# Sequence determinants of a minibinder against a PIN domain-containing protein

The target was a PIN domain-containing protein from the TACK group of archaea, and the binder was a 91-residue minibinder.

Target sequence: MKRGEKMKKELAGNMVFDASVIVELLSATKRGKIVKEKLKSGELFAFTTELDITEALYILCRKIGFNNALTKINALKRSGYIEIFEISPLIETAALYKCSRAIALSDCFTLSLAKYLSSPALFAHKEEELLREMEKEPFDVEILFLDELV

Starting design, the first baseline: SEFQSELDVLKYLLEKLKRGGDENSAKFHVNDAKYVKKLAGEMGKKDLEDHIKVSKEIREVLKGYEEPVYKELLKPIKKLIKALEKAYAKK

Structure prediction before any mutation:
Amino acid sequence: MKRGEKMKKELAGNMVFDASVIVELLSATKRGKIVKEKLKSGELFAFTTELDITEALYILCRKIGFNNALTKINALKRSGYIEIFEISPLIETAALYKCSRAIALSDCFTLSLAKYLSSPALFAHKEEELLREMEKEPFDVEILFLDELV
Amino acid sequence: SEFQSELDVLKYLLEKLKRGGDENSAKFHVNDAKYVKKLAGEMGKKDLEDHIKVSKEIREVLKGYEEPVYKELLKPIKKLIKALEKAYAKK
């Protein structure tokens, strides 16, 4: 079976989560609840960077305060649902993305991890900067959007 | 290869264990080892060779850990190795 040939992906297998997906998950949005179910069933395996964790933490901090946000992040770390990558092995590839693409540095690291793990990068929504770059020249990693999968 | 992502995750586990590990990471990899074991029958000979090599290295590093969560990880790693070797023998 050719696991990488499916044109429309499911929430299954190894995926690198952008901070926006972590926020959906920890905020228990409708789509976040579906992600949680897939993680709990063992169908989906999540990876992310320390930068994506930092971004999710500050986004949640602005919504629910730092202590509550940190509690949720620490619970996620202890859950066994996600593997958090150190950034040092990702630097060169992330720099190459940042050198040639007009997207946030944190997204460059998300894509660097996706390339490192030969796995799709998952974003919650189509972001204007990312879409513009995808239209200009396709990325060498698969990019998926949660709001198109569920 | 089709199974490169799974191999890269195992390689990352190996490197993390060599640097002292992380109990949250170990818990994640218990489930990952069980998942990869289910894929063994689908792997070609080269993928099996690569996964066996990395998994055996993980097993040896894990033997040096005392924490209960790493003792728990050792079991699914051993089962993974057996499944990979069984699939390889059939090639």
């Amino acid at each position: 079976m050719k696991r990488g040939e499916k044109m429309k992906k499911e929430l299954a297998g190894n995926m690198v989560f952008d901070a926006s997906v972590i926020v959906e998950l920890l905020s228990a949005t409708k789509r976040g609840k579906i992600v949680k179910e897939k993680l709990k069933s063992g169908e989906l395996f999540a990876f992310t960077t320390e930068l994506d964790i930092t971004e999710a933490l500050y986004i949640l901090c602005r919504k629910i305060g730092f202590n509550n946000a940190l509690t949720k992040i620490n619970a996620l770390k202890r859950s066994g649902y996600i593997e958090i990558f150190e950034i040092s092995p990702l630097i060169e590839t992330a720099a190459l993305y940042k050198c040639s693409r007009a997207i946030a540095l944190s997204d460059c690291f998300t894509l660097s991890l996706a390339k490192y793990l030969s796995s799709p990068a998952l974003f919650a929504h189509k972001e204007e900067e990312l879409l513009r770059e995808m239209e200009k020249e396709p990325f060498d990693v698969e990019i998926l959007f949660l709001d198109e999968l569920v | 290869s089709e199974f490169q992502s799974e191999l890269d995750v195992l390689k990352y586990l190996l490197e993390k264990l060599k640097r002292g590990g992380d109990e949250n990471s170990a818990k994640f990899h218990v489930n990952d080892a069980k998942y990869v074991k289910k894929l063994a029958g689908e792997m070609g000979k080269k993928d099996l060779e690569d996964h066996i090599k990395v998994s055996k290295e993980i097993r040896e590093v894990l033997k040096g850990y005392e924490e209960p969560v790493y003792k728990e990880l050792l079991k699914p790693i051993k089962k993974l190795i057996k499944a990979l070797e069984k699939a390889y023998a059939k090639k």

All structures were computed, and whether each change helped or harmed binding was likewise predicted by computation, without confirmation by measurement.

## 1. Design 1: K27L

Against the target, the K27L variant was predicted to perform far worse than the baseline. Lys27 sat on the binder's second helix, where it packed against target residues Ser79 and Gly80, at the point where a target helix runs into a loop. No reliable pose was predicted for the leucine variant, so its contacts could not be compared. The loss may reflect the replacement of a long, charged side chain by a shorter, nonpolar one. The baseline kept Lys27.

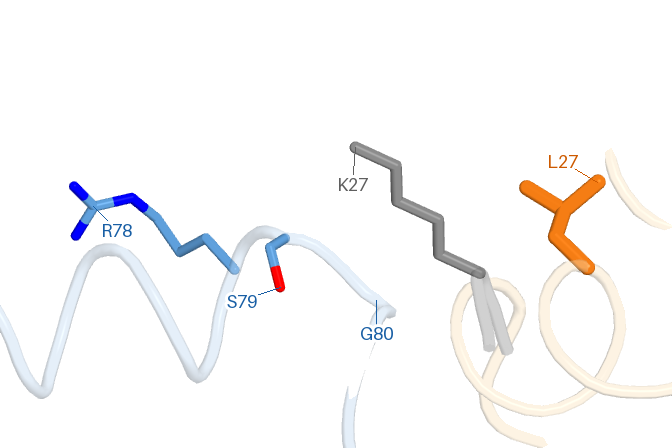
Close-up of K27L near target residues Arg78, Ser79 and Gly80, with the old side chain in gray, the new one in orange and the target's residues in blue. Each close-up shows one of several predicted models, with close polar atoms joined by dashes; the text goes by what most predictions agree on, which may be fewer bonds.

## 2. Design 2: K27G

By prediction, K27G appeared to compromise binding severely. The same lysine was here reduced to glycine, which has no side chain with which to cover target residues Ser79 and Gly80. Again the model gave no trustworthy placement of the variant, so the contacts themselves could not account for the result. Loss of the whole side chain is a plausible cause. Lys27 was retained.

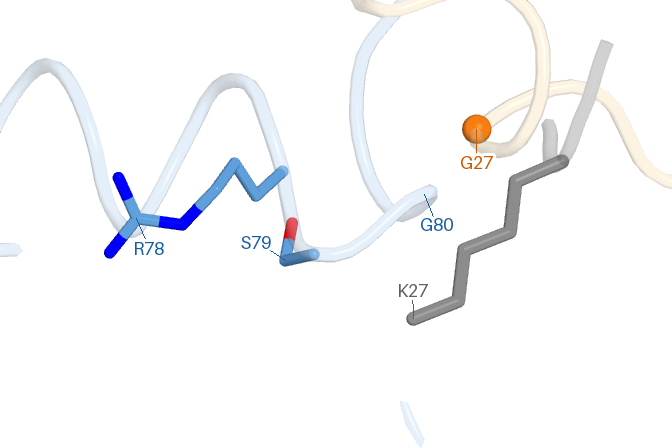
Close-up of K27G, laid onto the earlier design's pose, near target residues Arg78, Ser79 and Gly80.

## 3. Design 3: D8N

Binding-wise, the D8N variant was predicted to be improved. Residue 8 lay on the binder's first helix. As aspartate, it packed on target Leu117 and hydrogen-bonded to target Ser118. As asparagine, it still packed on Leu117, but its side chain now hydrogen-bonded to the backbone of target Tyr116 instead of to Ser118. The exchange removed a negative charge while keeping a side chain of similar size, and a neutral amide may have suited this stretch of the target better. D8N was carried forward into the new baseline.

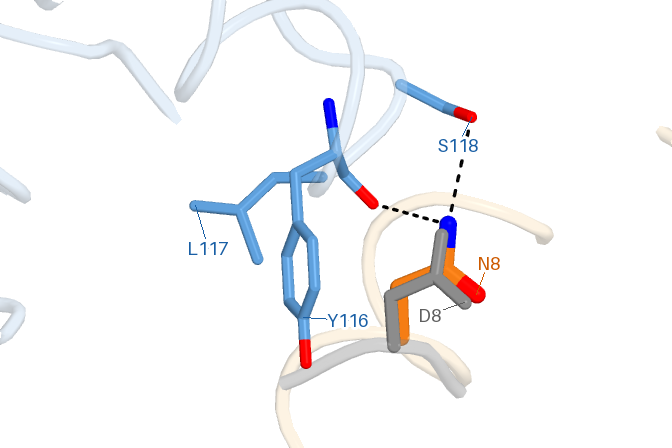
Close-up of D8N near target residues Tyr116, Leu117 and Ser118.

## 4. Design 4: N31R

Note on N31R: predicted binding stayed about where it was. Asn31, on the second helix, made only marginal contact with target Phe45. The arginine reached further: its side chain hydrogen-bonded to the backbone of target Leu39 and Gly80, and it packed on Phe45 and Tyr81. At the same time, binder Lys27 lost its packing on target Ser79 and Gly80. The new contacts may therefore have been offset by those lost at the neighbouring lysine. The baseline was unchanged and kept Asn31.

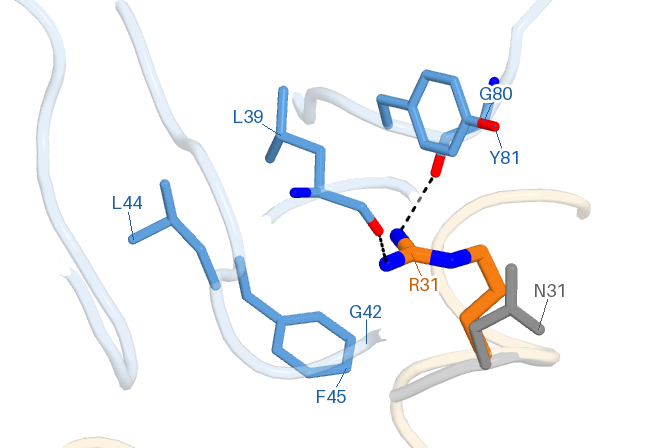
Close-up of N31R near target residues Leu39, Gly42, Leu44, Phe45, Gly80 and Tyr81.

## 5. Design 5: E2L and K16M

In the computational screen, the pair E2L and K16M was predicted to weaken binding. Residue 2, in the binder's N-terminal loop, had no steady contact with the target in the baseline, and gained none as leucine. Lys16, on the first helix, had formed a salt bridge with target Glu83, a strand residue; methionine only grazed that glutamate. Binder Asn8 also lost its packing on target Leu117. Methionine carries no charge to pair with Glu83, which is a likely contributor, although the two mutations were not tested apart. Neither was kept.

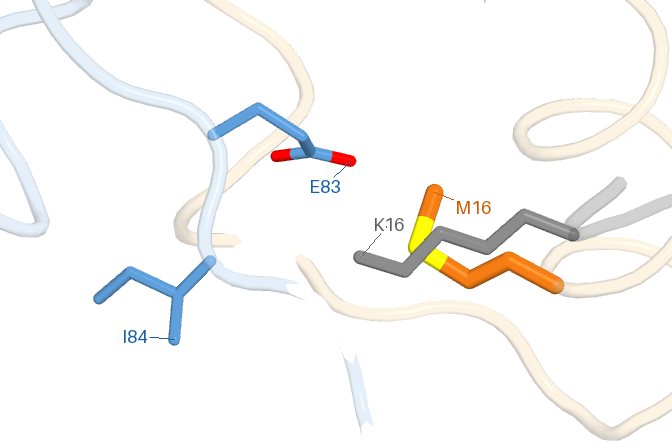
Close-up of K16M near target residues Glu83 and Ile84.

## 6. Design 6: Y12M and Y35F

The variant carrying Y12M and Y35F was predicted to engage the target about as strongly as the baseline did. Tyr12, on the first helix, packed on target Glu83 and Phe85. Methionine preserved both contacts and added packing on Phe47. On the second helix, residue 35 packed on target Phe45 both as tyrosine and as phenylalanine. Binder Lys16 also gained packing on Glu83. The replacements were nonpolar and still large enough to cover the same surface, which may explain the small net effect. The baseline kept both tyrosines.

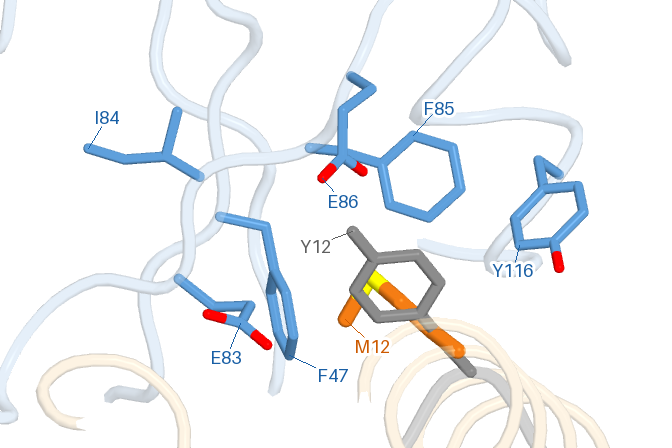
Close-up of Y12M near target residues Phe47, Glu83, Ile84, Phe85, Glu86 and Tyr116.

## 7. Design 7: N8Q and F28M

Against the target, the variant with N8Q and F28M was predicted to perform worse than the baseline. Asn8 had hydrogen-bonded to the backbone of target Tyr116 and packed on Leu117; glutamine kept neither contact and packed on Tyr116 instead. Phe28, on the second helix, had covered a broad patch formed by target Phe45, Phe47, Gly80, Tyr81, Ile82 and Glu83. Methionine held most of this patch but lost Tyr81.

Elsewhere, binder Asn24 gained hydrogen bonds to the backbone of target Ser79 and Gly80, and Lys16 gained packing on Glu83, while Lys27 lost its packing on Ser79 and His29 its hydrogen bond to Glu83. Loss of the aromatic ring may have contributed, but the two mutations could not be separated. Asn8 and Phe28 stayed in the baseline.

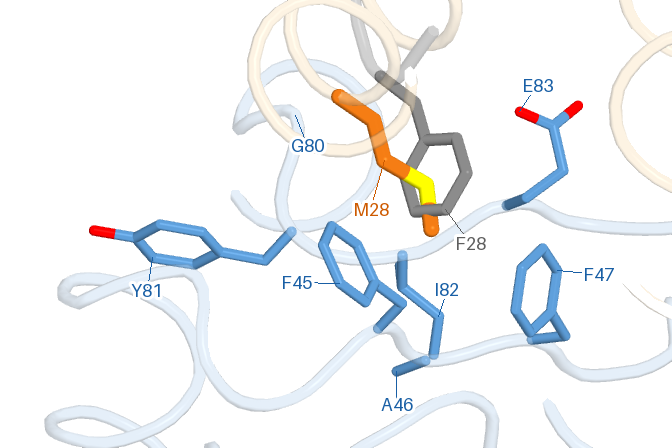
Close-up of F28M near target residues Phe45, Ala46, Phe47, Gly80, Tyr81, Ile82 and Glu83.

## 8. Design 8: E6V

By prediction, E6V appeared to compromise binding. Glu6, on the first helix, made only marginal contact with target Asn14, and valine did no more. The recorded loss lay elsewhere, in the salt bridge between binder Lys16 and target Glu83. Why a change at residue 6 should have disturbed that pair was not evident from the contacts. The substitution did replace a charged side chain with a nonpolar one beside a polar target residue, which may have been unfavourable. Glu6 was retained.

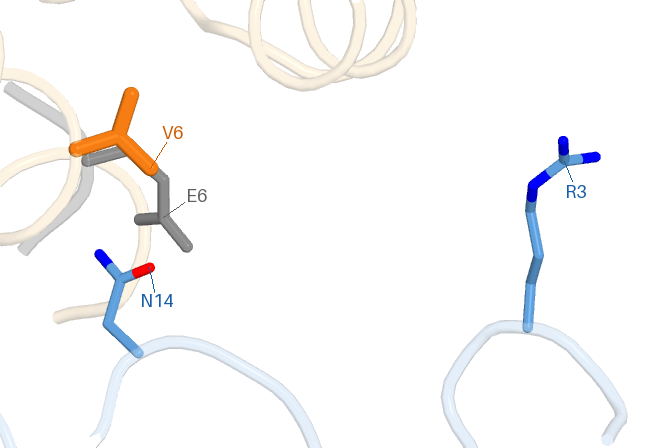
Close-up of E6V near target residues Arg3 and Asn14.

## 9. Design 9: V9Y

Binding-wise, the V9Y variant was predicted to be impaired. Val9, on the first helix, packed on target Phe47. Tyrosine kept that contact, packed on Glu83 and Phe85 as well, and hydrogen-bonded to Glu83. Its neighbours fared less well: binder Tyr12 lost its packing on Glu83, Asn24 its packing on target Arg78, and His29 its hydrogen bond to Glu83. The bulkier side chain probably gained its contacts at the expense of those already present. Val9 remained in the baseline.

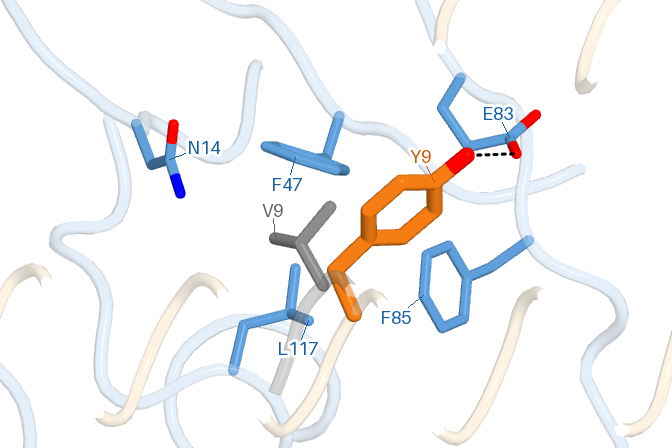
Close-up of V9Y near target residues Asn14, Phe47, Glu83, Phe85 and Leu117.

## 10. Design 10: E6R and Y12H

Note on E6R with Y12H: predicted binding stayed roughly level. Arginine at residue 6 hydrogen-bonded to target Asn14 and packed on Asn14 and Phe45, where glutamate had made little contact. Histidine at residue 12 kept the packing on Glu83 and Phe85 and added a hydrogen bond to Glu83. Binder His29 also gained packing on Glu83. Against this, binder Asn24 lost its packing on target Lys77 and Arg78, and Ser25 its hydrogen bond to Glu83. These gains and losses may have cancelled. The baseline was not altered.

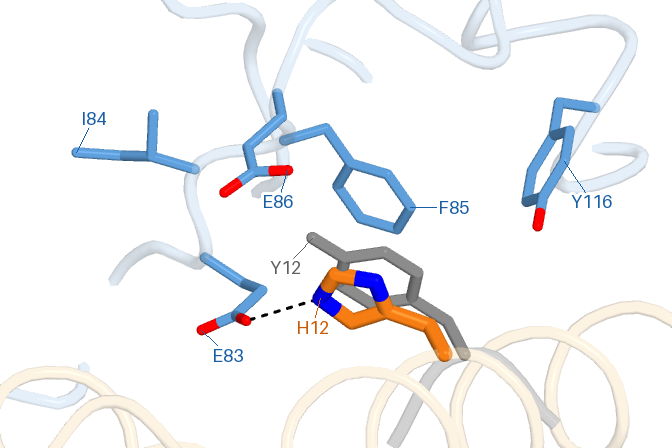
Close-up of Y12H near target residues Glu83, Ile84, Phe85, Glu86 and Tyr116.

## 11. Design 11: S25K and F28L

In the computational screen, S25K together with F28L was predicted to weaken binding greatly. Ser25, on the second helix, had hydrogen-bonded to target Glu83, while Phe28 had covered the patch running from Phe45 to Glu83. No dependable pose was obtained for the double variant, so the contacts offered no explanation. Leucine is smaller than phenylalanine and lacks its ring, which may have left the patch less well covered, but the share due to S25K was unknown. Both original residues were kept.

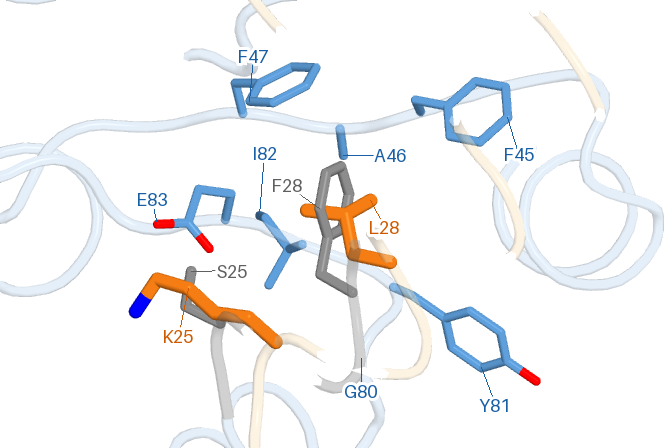
Close-up of F28L and S25K near target residues Phe45, Ala46, Phe47, Gly80, Tyr81, Ile82 and Glu83.

## 12. Design 12: Y12F and D32Y

The variant carrying Y12F and D32Y was predicted to engage the target far more strongly than the baseline did. Phenylalanine at residue 12 packed on target Glu83 and Phe85, just as tyrosine had. The larger change was at residue 32, on the second helix. Aspartate had packed only on target Phe45, whereas tyrosine packed on Asn14, Phe45 and Phe47 and hydrogen-bonded to Asn14. Binder Val9 also gained packing on target Leu117. An aromatic side chain with a polar hydroxyl plausibly suited this mixed surface better than a small charged one, though the pair was tested together. Both mutations entered the new baseline, alongside D8N.

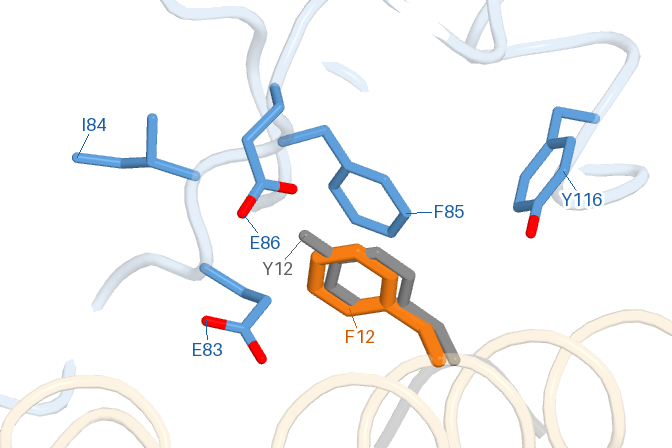
Close-up of Y12F near target residues Glu83, Ile84, Phe85, Glu86 and Tyr116.

## 13. Design 13: K27N

Against the target, the K27N variant was predicted to perform worse than the baseline. In this baseline, the Lys27 side chain hydrogen-bonded to the backbone of target Arg78 and packed on Ser79 and Gly80. Asparagine made only slight contact with Arg78 and Gly80. Further losses appeared at binder Val9, which no longer packed on Leu117, at Lys16, which lost a hydrogen bond to the backbone of Ile84, and at His29, which lost its hydrogen bond to Glu83. Asparagine is polar but shorter than lysine, and probably could not span the same surface. Lys27 was kept.

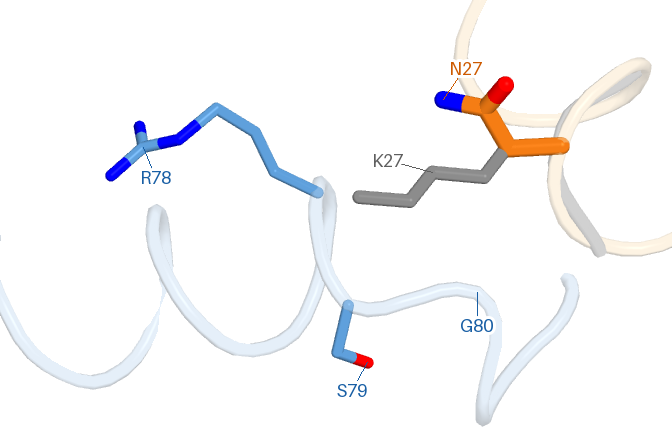
Close-up of K27N near target residues Arg78, Ser79 and Gly80.

## 14. Design 14: F12Y and N31R

By prediction, F12Y combined with N31R appeared to be roughly neutral. Tyrosine at residue 12 packed on target Glu83 and Phe85, as phenylalanine had. Arginine at residue 31 hydrogen-bonded to the backbone of Leu39 and packed on Gly80 and Tyr81, but binder Lys27 lost its packing on Ser79 and Gly80, and His29 its hydrogen bond to Glu83. As before, contacts gained by the arginine may have been balanced by those lost nearby. The baseline kept Phe12 and Asn31.

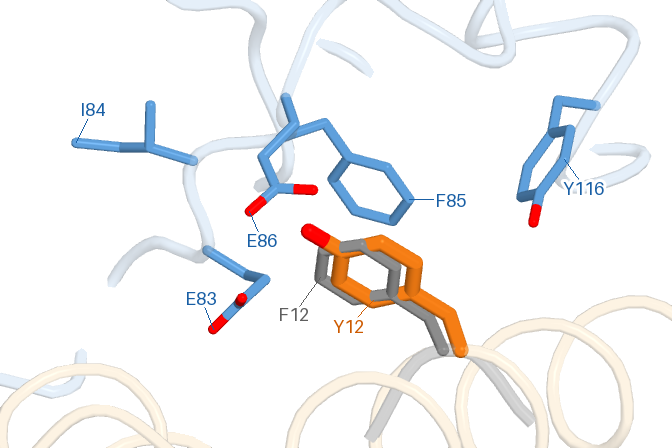
Close-up of F12Y near target residues Glu83, Ile84, Phe85, Glu86 and Tyr116.

## 15. Design 15: L13A and N24D

Binding-wise, the variant with L13A and N24D was predicted to be essentially unchanged. Residue 13, on the first helix, had no steady contact with the target as leucine or as alanine. Residue 24, on the second helix, packed on target Lys77 and Arg78 both as asparagine and as aspartate. The preserved contacts were consistent with the small effect, and the added negative charge beside two basic residues brought no clear predicted benefit. Neither mutation was adopted.

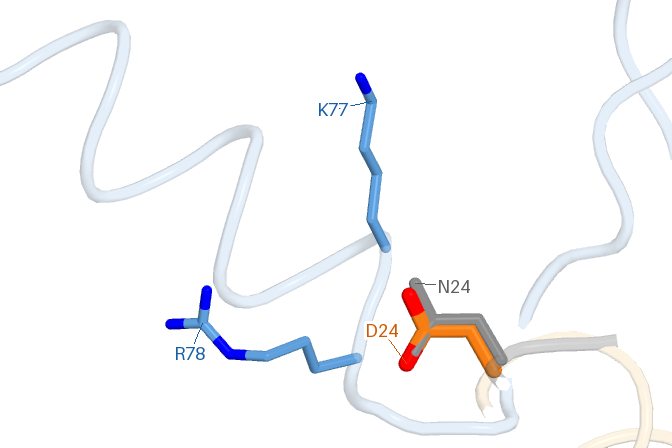
Close-up of N24D near target residues Lys77 and Arg78.

## 16. Design 16: N8H and V9Y

Note on N8H with V9Y: predicted binding went down sharply. Histidine at residue 8 kept the hydrogen bond to the backbone of target Tyr116 and the packing on Leu117. Tyrosine at residue 9 kept Phe47 and gained Glu83, but lost Leu117. Binder Tyr35 gained a hydrogen bond to target Arg3, while Lys16, Lys27 and His29 lost their hydrogen bonds to the backbone of Ile84, the backbone of Arg78 and Glu83, respectively. Crowding by the larger residue 9 was a possible cause, although N8H was not isolated. Asn8 and Val9 were retained.

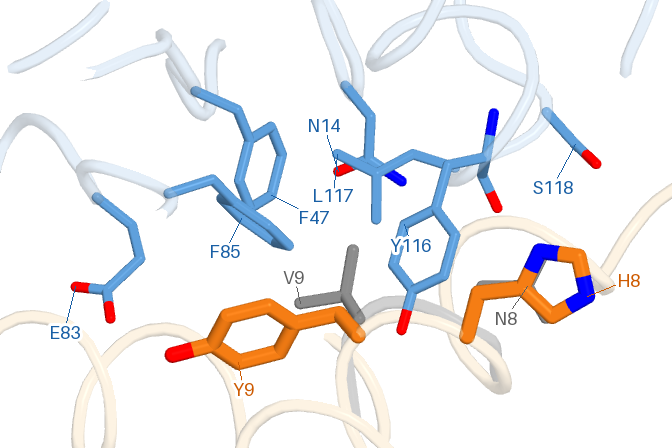
Close-up of V9Y and N8H near target residues Asn14, Phe47, Glu83, Phe85, Tyr116, Leu117 and Ser118.

## 17. Design 17: Q4M and N24S

In the computational screen, Q4M together with N24S was predicted to weaken binding. Residue 4, at the start of the first helix, lay at the margin of the interface with either side chain. Serine at residue 24 only brushed target Lys77 and no longer packed on Arg78. Binder Asn31 gained a hydrogen bond to the backbone of Gly80, but Val9 lost Leu117, and Lys16 and Lys27 lost their hydrogen bonds to the backbone of Ile84 and Arg78. The shorter serine may have covered the basic pair less well, though Q4M could also have contributed. The baseline stood.

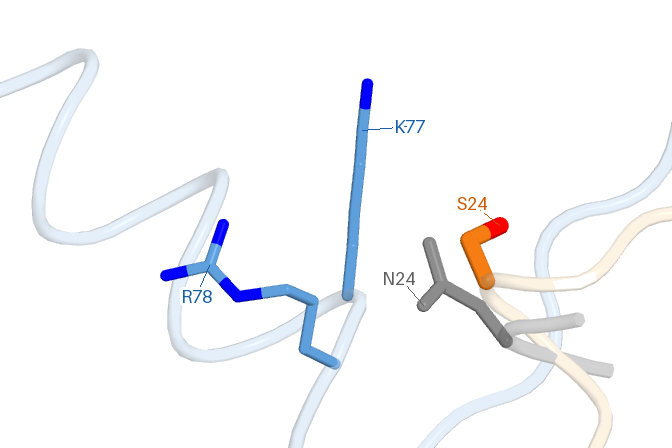
Close-up of N24S near target residues Lys77 and Arg78.

## 18. Design 18: Q4E and F12Y

The variant carrying Q4E and F12Y was predicted to engage the target about as strongly as the baseline did. Glutamate at residue 4 remained peripheral, touching target Ser118 only lightly. Tyrosine at residue 12 retained its packing on Glu83 and Phe85 and added a hydrogen bond to the backbone of Glu86. That extra bond brought no clear predicted gain, perhaps because the aromatic packing was already in place with phenylalanine. Neither mutation was carried forward.

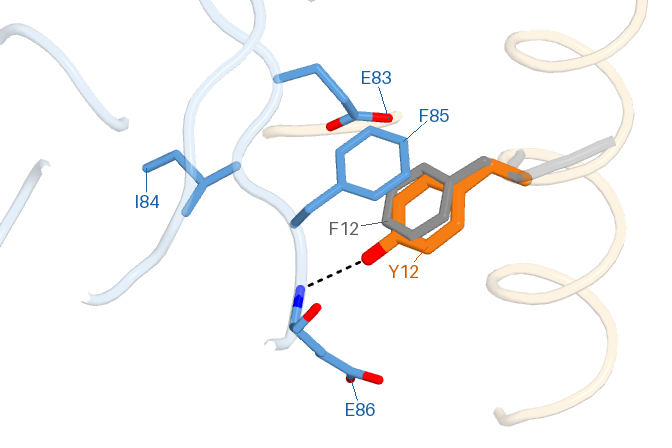
Close-up of F12Y near target residues Glu83, Ile84, Phe85 and Glu86.

## 19. The final design

The best design overall was the baseline established by design 12. It differed from the starting sequence by D8N, Y12F and D32Y, and was predicted to bind far more strongly than the start.

Final design: SEFQSELNVLKFLLEKLKRGGDENSAKFHVNYAKYVKKLAGEMGKKDLEDHIKVSKEIREVLKGYEEPVYKELLKPIKKLIKALEKAYAKK

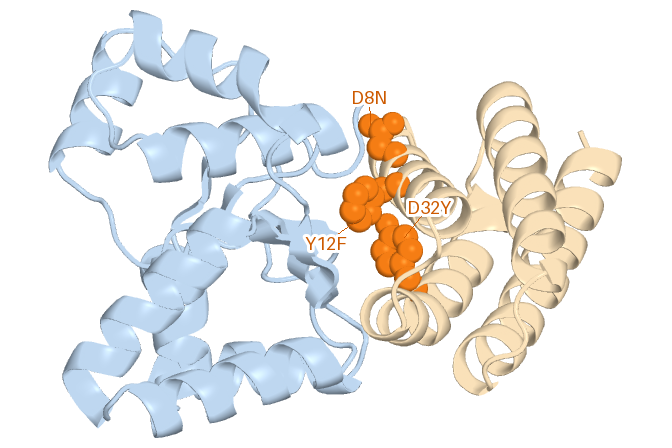
The whole final complex, with the target in pale blue, the binder in pale orange and the side chains that differ from the start shown as orange spheres.

## 20. What this target wants from a binder

The predictions favoured a long, basic side chain at residue 27, facing target Arg78, Ser79 and Gly80: leucine, glycine and asparagine all fell short there. They also favoured a lysine at residue 16 to pair with target Glu83, though its replacement was tested only alongside another mutation.

An aromatic residue at position 32 was favoured over aspartate, beside target Asn14, Phe45 and Phe47. It probably accounted for much of the largest gain, since returning residue 12 to tyrosine, in company with other mutations, cost little. Position 12 itself tolerated several side chains that could pack on Glu83 and Phe85. Phenylalanine at residue 28 appeared worth keeping over the Phe45 to Glu83 patch, although both replacements came with a second mutation.

On the first helix, a neutral asparagine was preferred to aspartate at residue 8, and a compact valine to tyrosine at residue 9. Residue 24 seemed to need enough length to cover target Lys77 and Arg78, with the evidence against serine shared with Q4M. At residue 6, a nonpolar valine was best avoided, while charged side chains were tolerated.

More contacts did not guarantee a better prediction. Tyrosine at residue 9 and arginine at residue 31 both reached new target residues while neighbouring contacts were lost, so a new side chain is best judged by what it displaces as well as by what it touches.